# Tuning a helical minibinder against a Bacillales pterin-binding protein

The target was a pterin-binding domain-containing protein from Bacillales, possibly a single domain of it: MSNIKPFYIDNVKYCVDNGINKLIIFIKNEKSILDVKSYLEENEIEIDLIAVTFPANEKMYKLDEDDELSEFVPEAADGNKIRNILNENNIPLISSALPFEGIVIPGDNFNPYKIIEQTLNMVNSGLPSLVQTLLIATDNGLVMPRERLLVMNSILAIDAFGTNTRLLFHPQEGMKINKIIHE

The starting design was a 70-residue minibinder: HNEEFLAILLDFIRELAQAKTKEELKRVIKKNRDKVSAFLDEVGDQKMKKRVLRNFKKIYKDNIGNEELN

Here is the predicted structure of the unmutated complex.
């Protein structure tokens, strides 16, 4: 018996009810998406699962007990363990640079894409992550342009269409979101 | 309301991407600040309005630089 968070189950049901056959989950570890896979198998539901996570080997920083910066690599980004587990379960994993993060330049932190992130953040703090997840999956060829899908993490989901990053604002082929679903 | 709010903000981003001059950029930011402000007044979400207006001020400062957004 899985103790999967109800939000994941609710969104699988949303996919079934709306004829959505592809579900992308942004993950920090393999548990959530494996639980979803088990639920799909137990209920004979045909939905393509794709995992997206942090860029590989990207270092992050946190304050330690002495208020000094320390480095760590998020578990999902660290090494091959999660990648191997998902591969064994036939779940594609994308670990790619995030479109809105830009390039860090020492001494001058110029990022012309920050305004996009700031604007999406006005709607919901989880939205920039899910939009970037959509763009990455499309750019990697796992989602076709204009293909309807659900993209989610643990607290937010978007019903949207495959969109390449460079076409994000294209008047006809740009990002389209049918619905934003909150936990 | 979230989907309607997102639609307004996506139009804002599209207009920002098309702005070619500083004057166009000023106009786009001010127009959409007013549009979002009116929307949030209508919905009655003053907490979100305060946060969003602060974000518009930051966007304006970051991109225009030498004057404040009224």
């Amino acid at each position: 018996m899985s103790n999967i968070k109800p939000f994941y189950i609710d969104n699988v049901k949303y996919c079934v009810d709306n004829g959505i056959n592809k579900l992308i989950i942004f993950i920090k570890n393999e548990k959530s998406i494996l639980d979803v896979k088990s639920y799909l198998e137990e209920n004979e539901i045909e939905i393509d699962l794709i995992a997206v996570t942090f860029p590989a080997n990207e270092k992050m920083y946190k304050l330690d007990e002495d208020d000094e910066l320390s480095e760590f690599v998020p578990e999902a980004a660290d090494g091959n363990k999660i990648r191997n587990i998902l591969n064994e379960n036939n779940i594609p994993l994308i670990s790619s640079a995030l479109p809105f993060e830009g390039i860090v330049i020492p001494g001058d932190n110029f990022n012309p894409y920050k305004i996009i992130e700031q604007t999406l953040n006005m709607v919901n703090s989880g939205l920039p992550s899910l939009v970037q997840t959509l763009l990455i999956a499309t750019d990697n060829g796992l989602v076709m342009p204009r293909e309807r899908l659900l993209v989610m993490n643990s607290i937010l989901a978007i019903d949207a269409f495959g969109t390449n990053t460079r076409l994000l604002f294209h008047p006809q082929e740009g990002m389209k979101i049918n619905k934003i679903i909150h936990e | 309301h979230n989907e309607e709010f997102l639609a307004i903000l996506l139009d804002f981003i599209r207009e920002l991407a098309q702005a070619k001059t500083k004057e166009e950029l000023k106009r786009v930011i001010k127009k959409n600040r007013d549009k979002v402000s009116a929307f949030l007044d209508e919905v009655g979400d003053q907490k979100m309005k305060k946060r969003v207006l602060r974000n518009f001020k930051k966007i304006y400062k970051d991109n225009i630089g030498n004057e404040e957004l009224n």

The site centered on a helical stretch of the target, where hydrophobic I115, I116, M122 and V123 lay among polar K114, Q118, T119 and N121. Beside it, target loops supplied F169, M175 and I177, and a strand supplied K179, I180 and H182. Binder helix 1 ran across all of these elements, while helix 3 lay along the helical stretch. Throughout, residues numbered above 100 are the target's and the rest are the binder's.

Every structure and every verdict on binding here came from computation, not from experiment.

## Round 1: K58G

K58G left predicted affinity about where it was. On binder helix 3, K58 had held its positive charge near the target's K114, whereas glycine made no lasting contact. Binder R51 also lost its hydrogen bond to the N121 backbone. Relieving a repulsion can help, but glycine is a poor helix former, so the effects may have cancelled. The mutation was not kept.

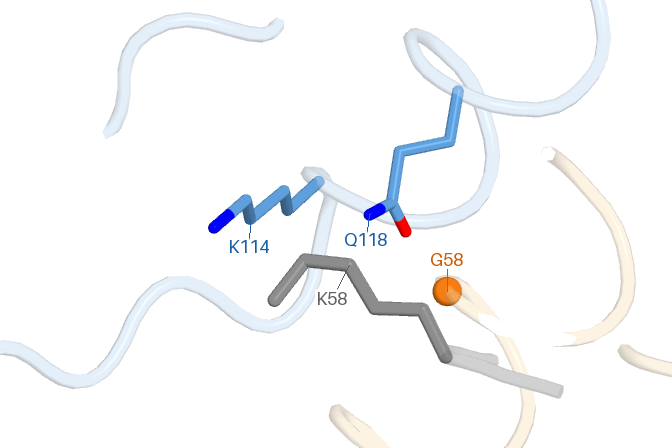
K58G near target K114 and Q118, with the old side chain in gray, the new residue in orange and the target's residues in blue. Each close-up shows one of several predicted models, with close polar atoms joined by dashes; only those that persist from model to model count as bonds in the text.

## Round 2: M48A

With M48A, the modelled interaction was essentially unchanged. This helix 3 methionine had only grazed the target's M122 and V123, and alanine had no consistent contact at all. Elsewhere, binder F12 drew away from T119, and R51 lost its bond to the N121 backbone. M48 apparently contributed little, and the start remained the best design so far.

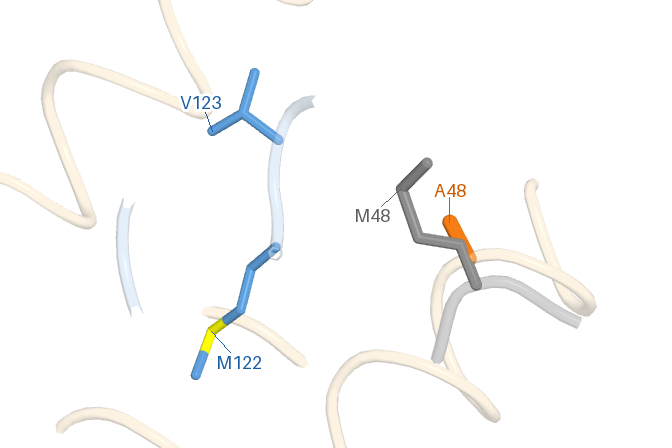
M48A beside target M122 and V123.

## Round 3: I13M + D62K

I13M + D62K made no real difference to expected affinity. On helix 1, methionine preserved isoleucine's contacts with target I116, T119 and F169 and also reached L120. On helix 3, position 62 swapped a glancing contact with Q118 for one with N111. The patch around position 13 seemed to accept another sizeable hydrophobic residue, though I13M was not tested alone. Neither mutation was kept.

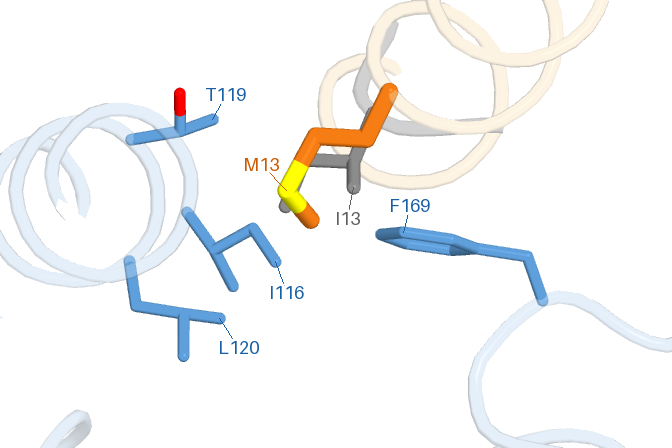
I13M among target I116, T119, L120 and F169.

## Round 4: I59M

The I59M variant was about as likely to bind as the start, by the model. I59 on helix 3 had rested against target I115 and Q118, and the longer methionine extended to T119 and M122 as well. A flexible side chain costs more entropy to hold still, which may have offset the added reach. Isoleucine stayed.

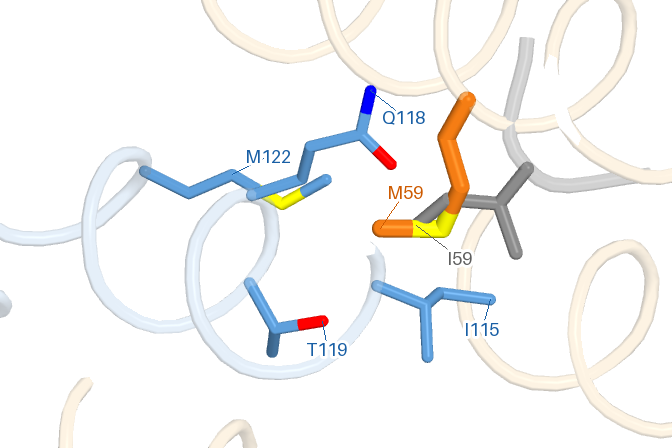
I59M with target I115, Q118, T119 and M122.

## Round 5: N2Q + L9Y

Predicted affinity decreased with N2Q + L9Y. Both positions are on helix 1, where N2 had hydrogen-bonded to target H182 and L9 had nestled against T119 and M122. The variant could not be placed reliably on the target, so there were no new contacts to interpret. A bulky, more polar tyrosine could have fitted poorly in leucine's place, but this round did not separate the mutations. Both were dropped.

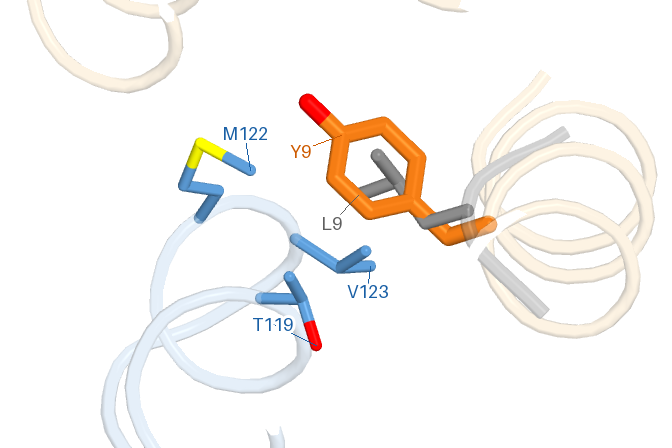
L9Y next to target T119, M122 and V123.

## Round 6: V52A

V52A made the modelled interaction much stronger. This helix 3 position touched target M122 both before and after, and the contacts changed around it instead. Binder N55 gained hydrogen bonds to N121 and the Q118 backbone, while on helix 1, L10 took over from R14 in packing against F169.

A plausible reading is that beta-branched valine crowded M122, and that alanine, smaller and more comfortable in a helix, let helix 3 settle into better hydrogen-bonding geometry. The V52A variant became the best design so far.

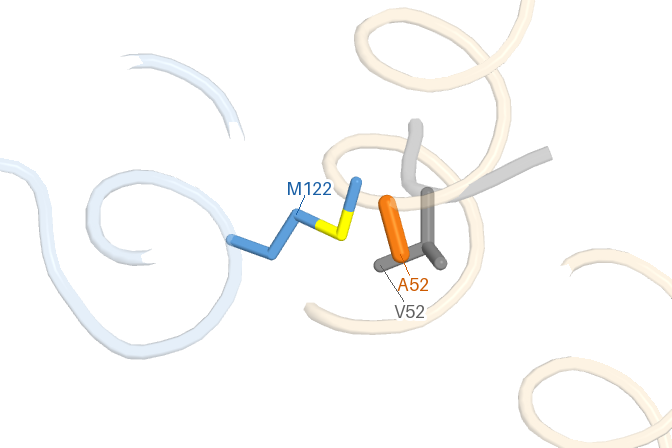
V52A against target M122.

## Round 7: D62M

Adding D62M had no clear effect on predicted affinity. In the V52A background, D62 on helix 3 hydrogen-bonded to target Q118. Methionine gave up that bond and lay against K114, whose long aliphatic stem can serve as a hydrophobic surface. Binder L16 also lost touch with I115. It looked like an even trade, and the best design so far kept D62.

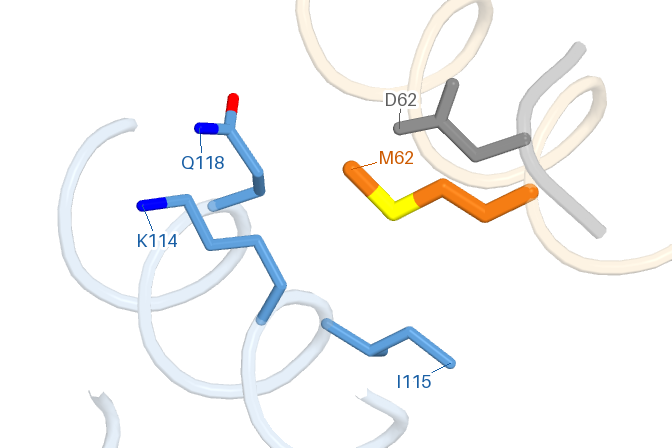
D62M near target K114, I115 and Q118.

## Round 8: I13V

The I13V variant was expected to be a weaker binder. Valine, just one carbon smaller, still met target T119 and F169 but no longer reached I116. Nearby on helix 1, F12 lost T119 while R14 regained its packing with F169. Position 13 probably needed enough hydrophobic length to reach I116, as both isoleucine and methionine had. I13 was retained.

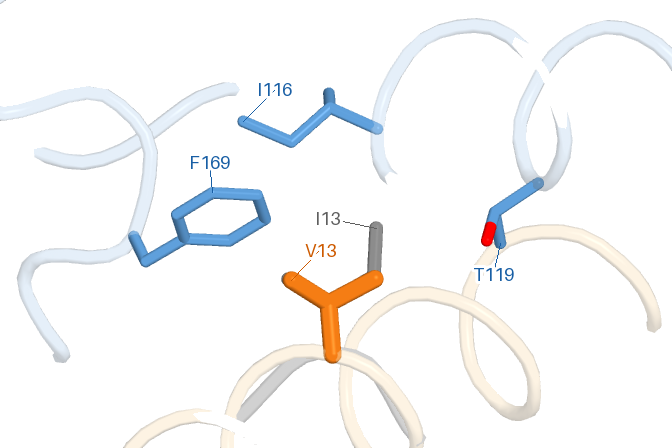
I13V with target I116, T119 and F169.

## Round 9: M48R + A52M

M48R + A52M was expected to reduce affinity sharply. Arginine at 48 found no stable partner on the target, and methionine at 52 still contacted M122. However, some gains from round 6 came undone: binder N55 lost its bond to the Q118 backbone, and L10 ceded F169 to R14. Binder F5 also came off M122.

That pattern fitted the idea that bulk at 52 holds the binder away from the target, although the new charge at 48 may have contributed. Neither mutation went forward.

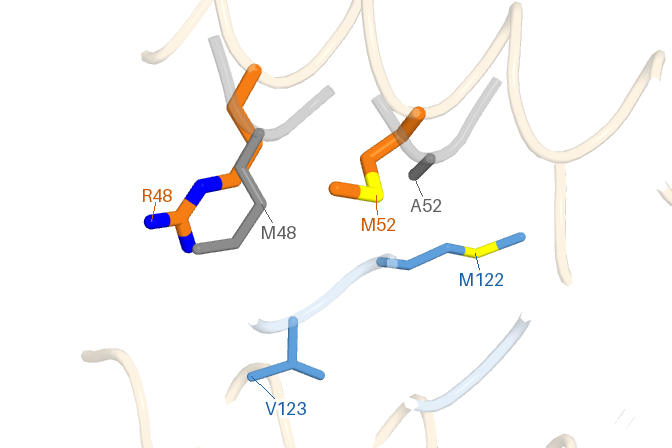
A52M and M48R beside target M122 and V123.

## Round 10: R14M + D62W

The modelled interaction held about level with R14M + D62W. On helix 1, position 14 exchanged a hydrogen bond to the target's F169 backbone for packing against that residue. On helix 3, tryptophan gave up aspartate's bond to Q118 and spread over F110, K114, I115 and Q118. Meanwhile, binder L10 lost F169 and L16 lost I115, so the new side chains may simply have displaced existing packing. The pair was set aside.

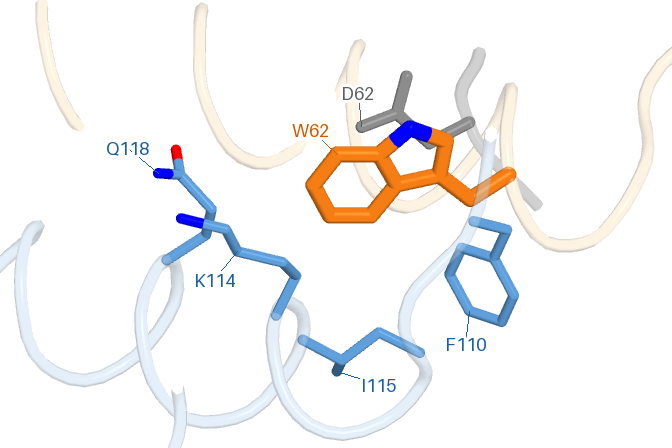
D62W with target F110, K114, I115 and Q118.

## Round 11: N2Q + I13H

N2Q + I13H made the design far less likely to bind, by the model. N2 had touched target V123 and I180 and hydrogen-bonded to H182. Glutamine left the strand residues, keeping V123 and bonding to its backbone. Histidine at 13 kept isoleucine's neighbors, added I115 and hydrogen-bonded to T119, while binder N55 lost its bond to the Q118 backbone.

Burying a polar ring in a largely hydrophobic patch can cost more than a hydrogen bond repays. Either that or the lost strand contacts could explain the result, and both mutations were discarded.

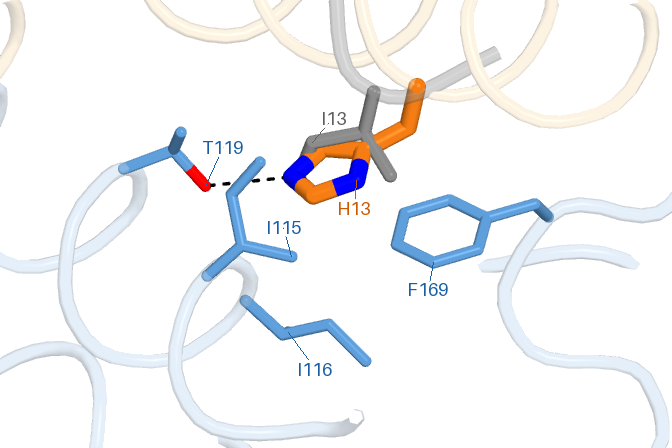
I13H among target I115, I116, T119 and F169.

## Round 12: D62M + N63V

Predicted affinity increased with D62M + N63V. On helix 3, M62 replaced the hydrogen bond to target Q118 with packing against K114 and Q118. V63 settled onto I115, which asparagine had only brushed, while binder L16 moved off it.

D62M alone had changed little on the same background in round 7, so the gain pointed to N63V, by itself or together with M62. Valine was presumably a better match than a polar amide for the target's isoleucine. Both mutations joined V52A in the best design so far.

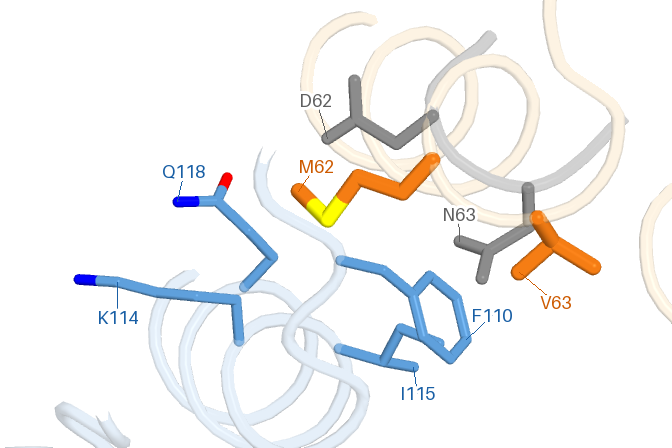
D62M and N63V with target F110, K114, I115 and Q118.

## Round 13: L6K

L6K weakened the modelled interaction greatly. L6 on helix 1 had sat against target V123 and I177, and with lysine there, no trustworthy bound arrangement emerged. The likely cause was the cost of stripping water from a charged group to put it on a hydrophobic surface, perhaps worsened by the target's nearby K179. Leucine stayed.

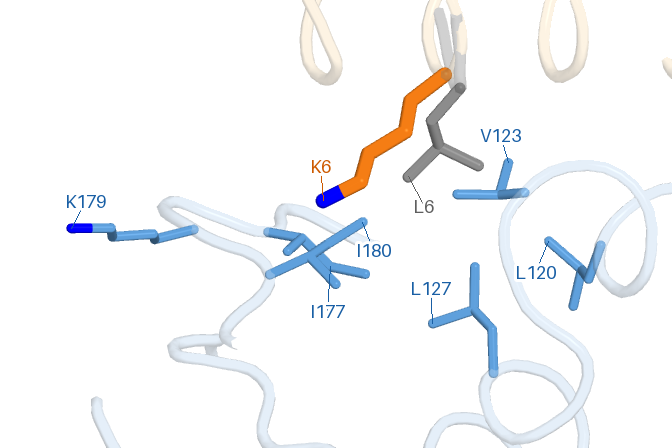
L6K, laid onto the earlier design's pose, with target L120, V123, L127, I177, K179 and I180.

## Round 14: R51M

R51M brought a large drop in predicted affinity. From helix 3, R51 had hydrogen-bonded to the backbone of target N121, M122 and V123. Backbone carbonyls near the end of a helix often lack partners, and arginine is well suited to cap them. Methionine has much of the length but cannot donate such bonds, and it made no persistent contact. The mutation was rejected.

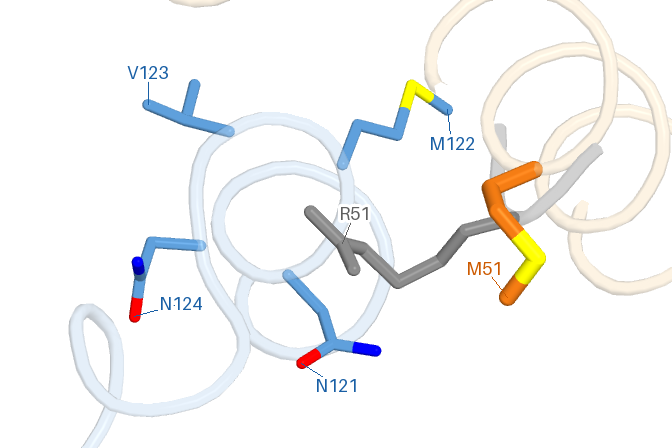
R51M near target N121, M122, V123 and N124.

## Round 15: R51Y

The R51Y variant was expected to be a much weaker binder. Tyrosine hydrogen-bonded to both the backbone and side chain of target N121 and leaned on M122, but it lacked arginine's bonds to the M122 and V123 backbone. Binder N55 lost its bonds to Q118 and N121, although I59 picked up T119. The rigid ring seemed a poor stand-in for arginine and may have disturbed N55 as well. R51 was kept.

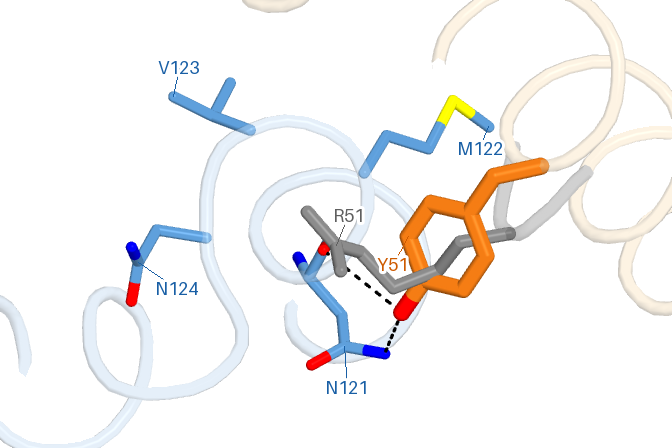
R51Y near target N121, M122, V123 and N124.

## Round 16: N2S

N2S was expected to enhance affinity. In the best design so far, N2 at the start of helix 1 touched target V123 and I180 but no longer showed its earlier hydrogen bond to H182. Serine let go of V123, kept I180 and made that bond, so its short hydroxyl side chain may have suited the distance to the strand better. Binder R51 also gained packing against M122 and lost its bond to the N121 backbone. N2S was carried forward.

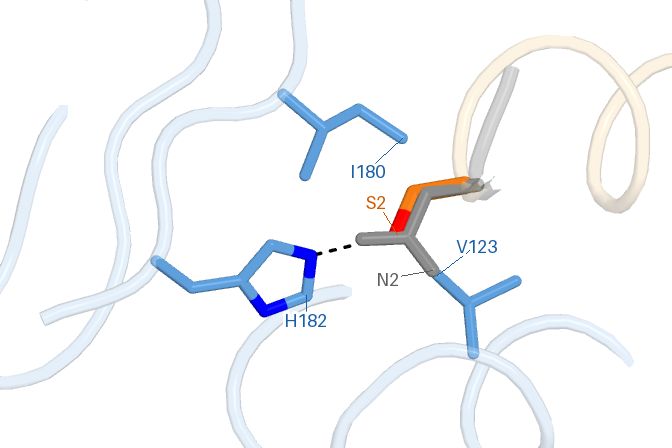
N2S with target V123, I180 and H182.

## Round 17: L9Y

With L9Y alone, predicted affinity fell steeply. Leucine on helix 1 had fitted against target T119 and M122, whereas the tyrosine variant had no dependable placement on the target. This isolated a mutation that had been paired in round 5, and it suggested that the space against the target helix could not accommodate a large ring with a polar tip. L9 stayed.

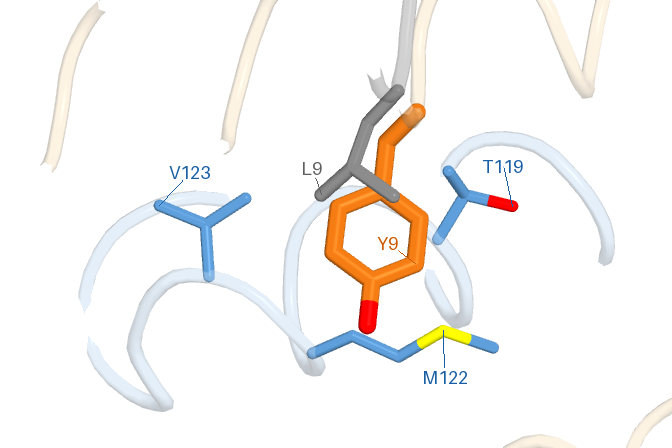
L9Y beside target T119, M122 and V123.

## What this target wants from a binder

The best design overall carried N2S + V52A + D62M + N63V and was predicted to bind far more strongly than the start.

Its sequence was: HSEEFLAILLDFIRELAQAKTKEELKRVIKKNRDKVSAFLDEVGDQKMKKRALRNFKKIYKMVIGNEELN

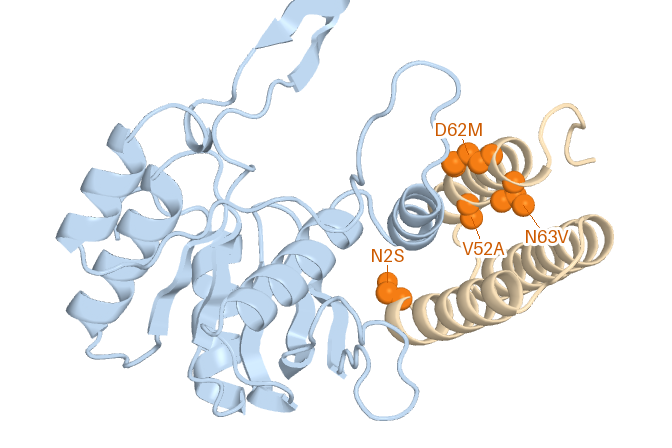
The whole final complex, with the target in pale blue, the binder in pale orange and the side chains that differ from the start as orange spheres.

On binder helix 1, the predictions favored an aliphatic stripe: L6 against target V123 and I177, L9 against T119 and M122, and a hydrophobic residue at 13 long enough to reach I116. At position 2 they preferred serine, a small hydrogen-bonding partner for H182. Binder E3, F5, L10 and F12 also lined the interface but were never varied.

On helix 3, the predictions favored a small residue at 52 facing target M122, where alanine gave the largest gain, and arginine at 51 beside N121 and M122. Binder N55 was not mutated, but its hydrogen bond to the Q118 backbone appeared with V52A and vanished in several variants predicted to be much weaker. F56 and I59 added hydrophobic packing, and M62 with V63 suited the surface around target K114, I115 and Q118.

The predictions argued against lysine at 6, tyrosine at 9, valine at 13, and methionine or tyrosine at 51. Glutamine at 2, histidine at 13 and methionine at 52 were also suspect, though each was tested only in a pair. Reaching more of the target, as with methionine at 59 or tryptophan at 62, did not guarantee higher predicted affinity.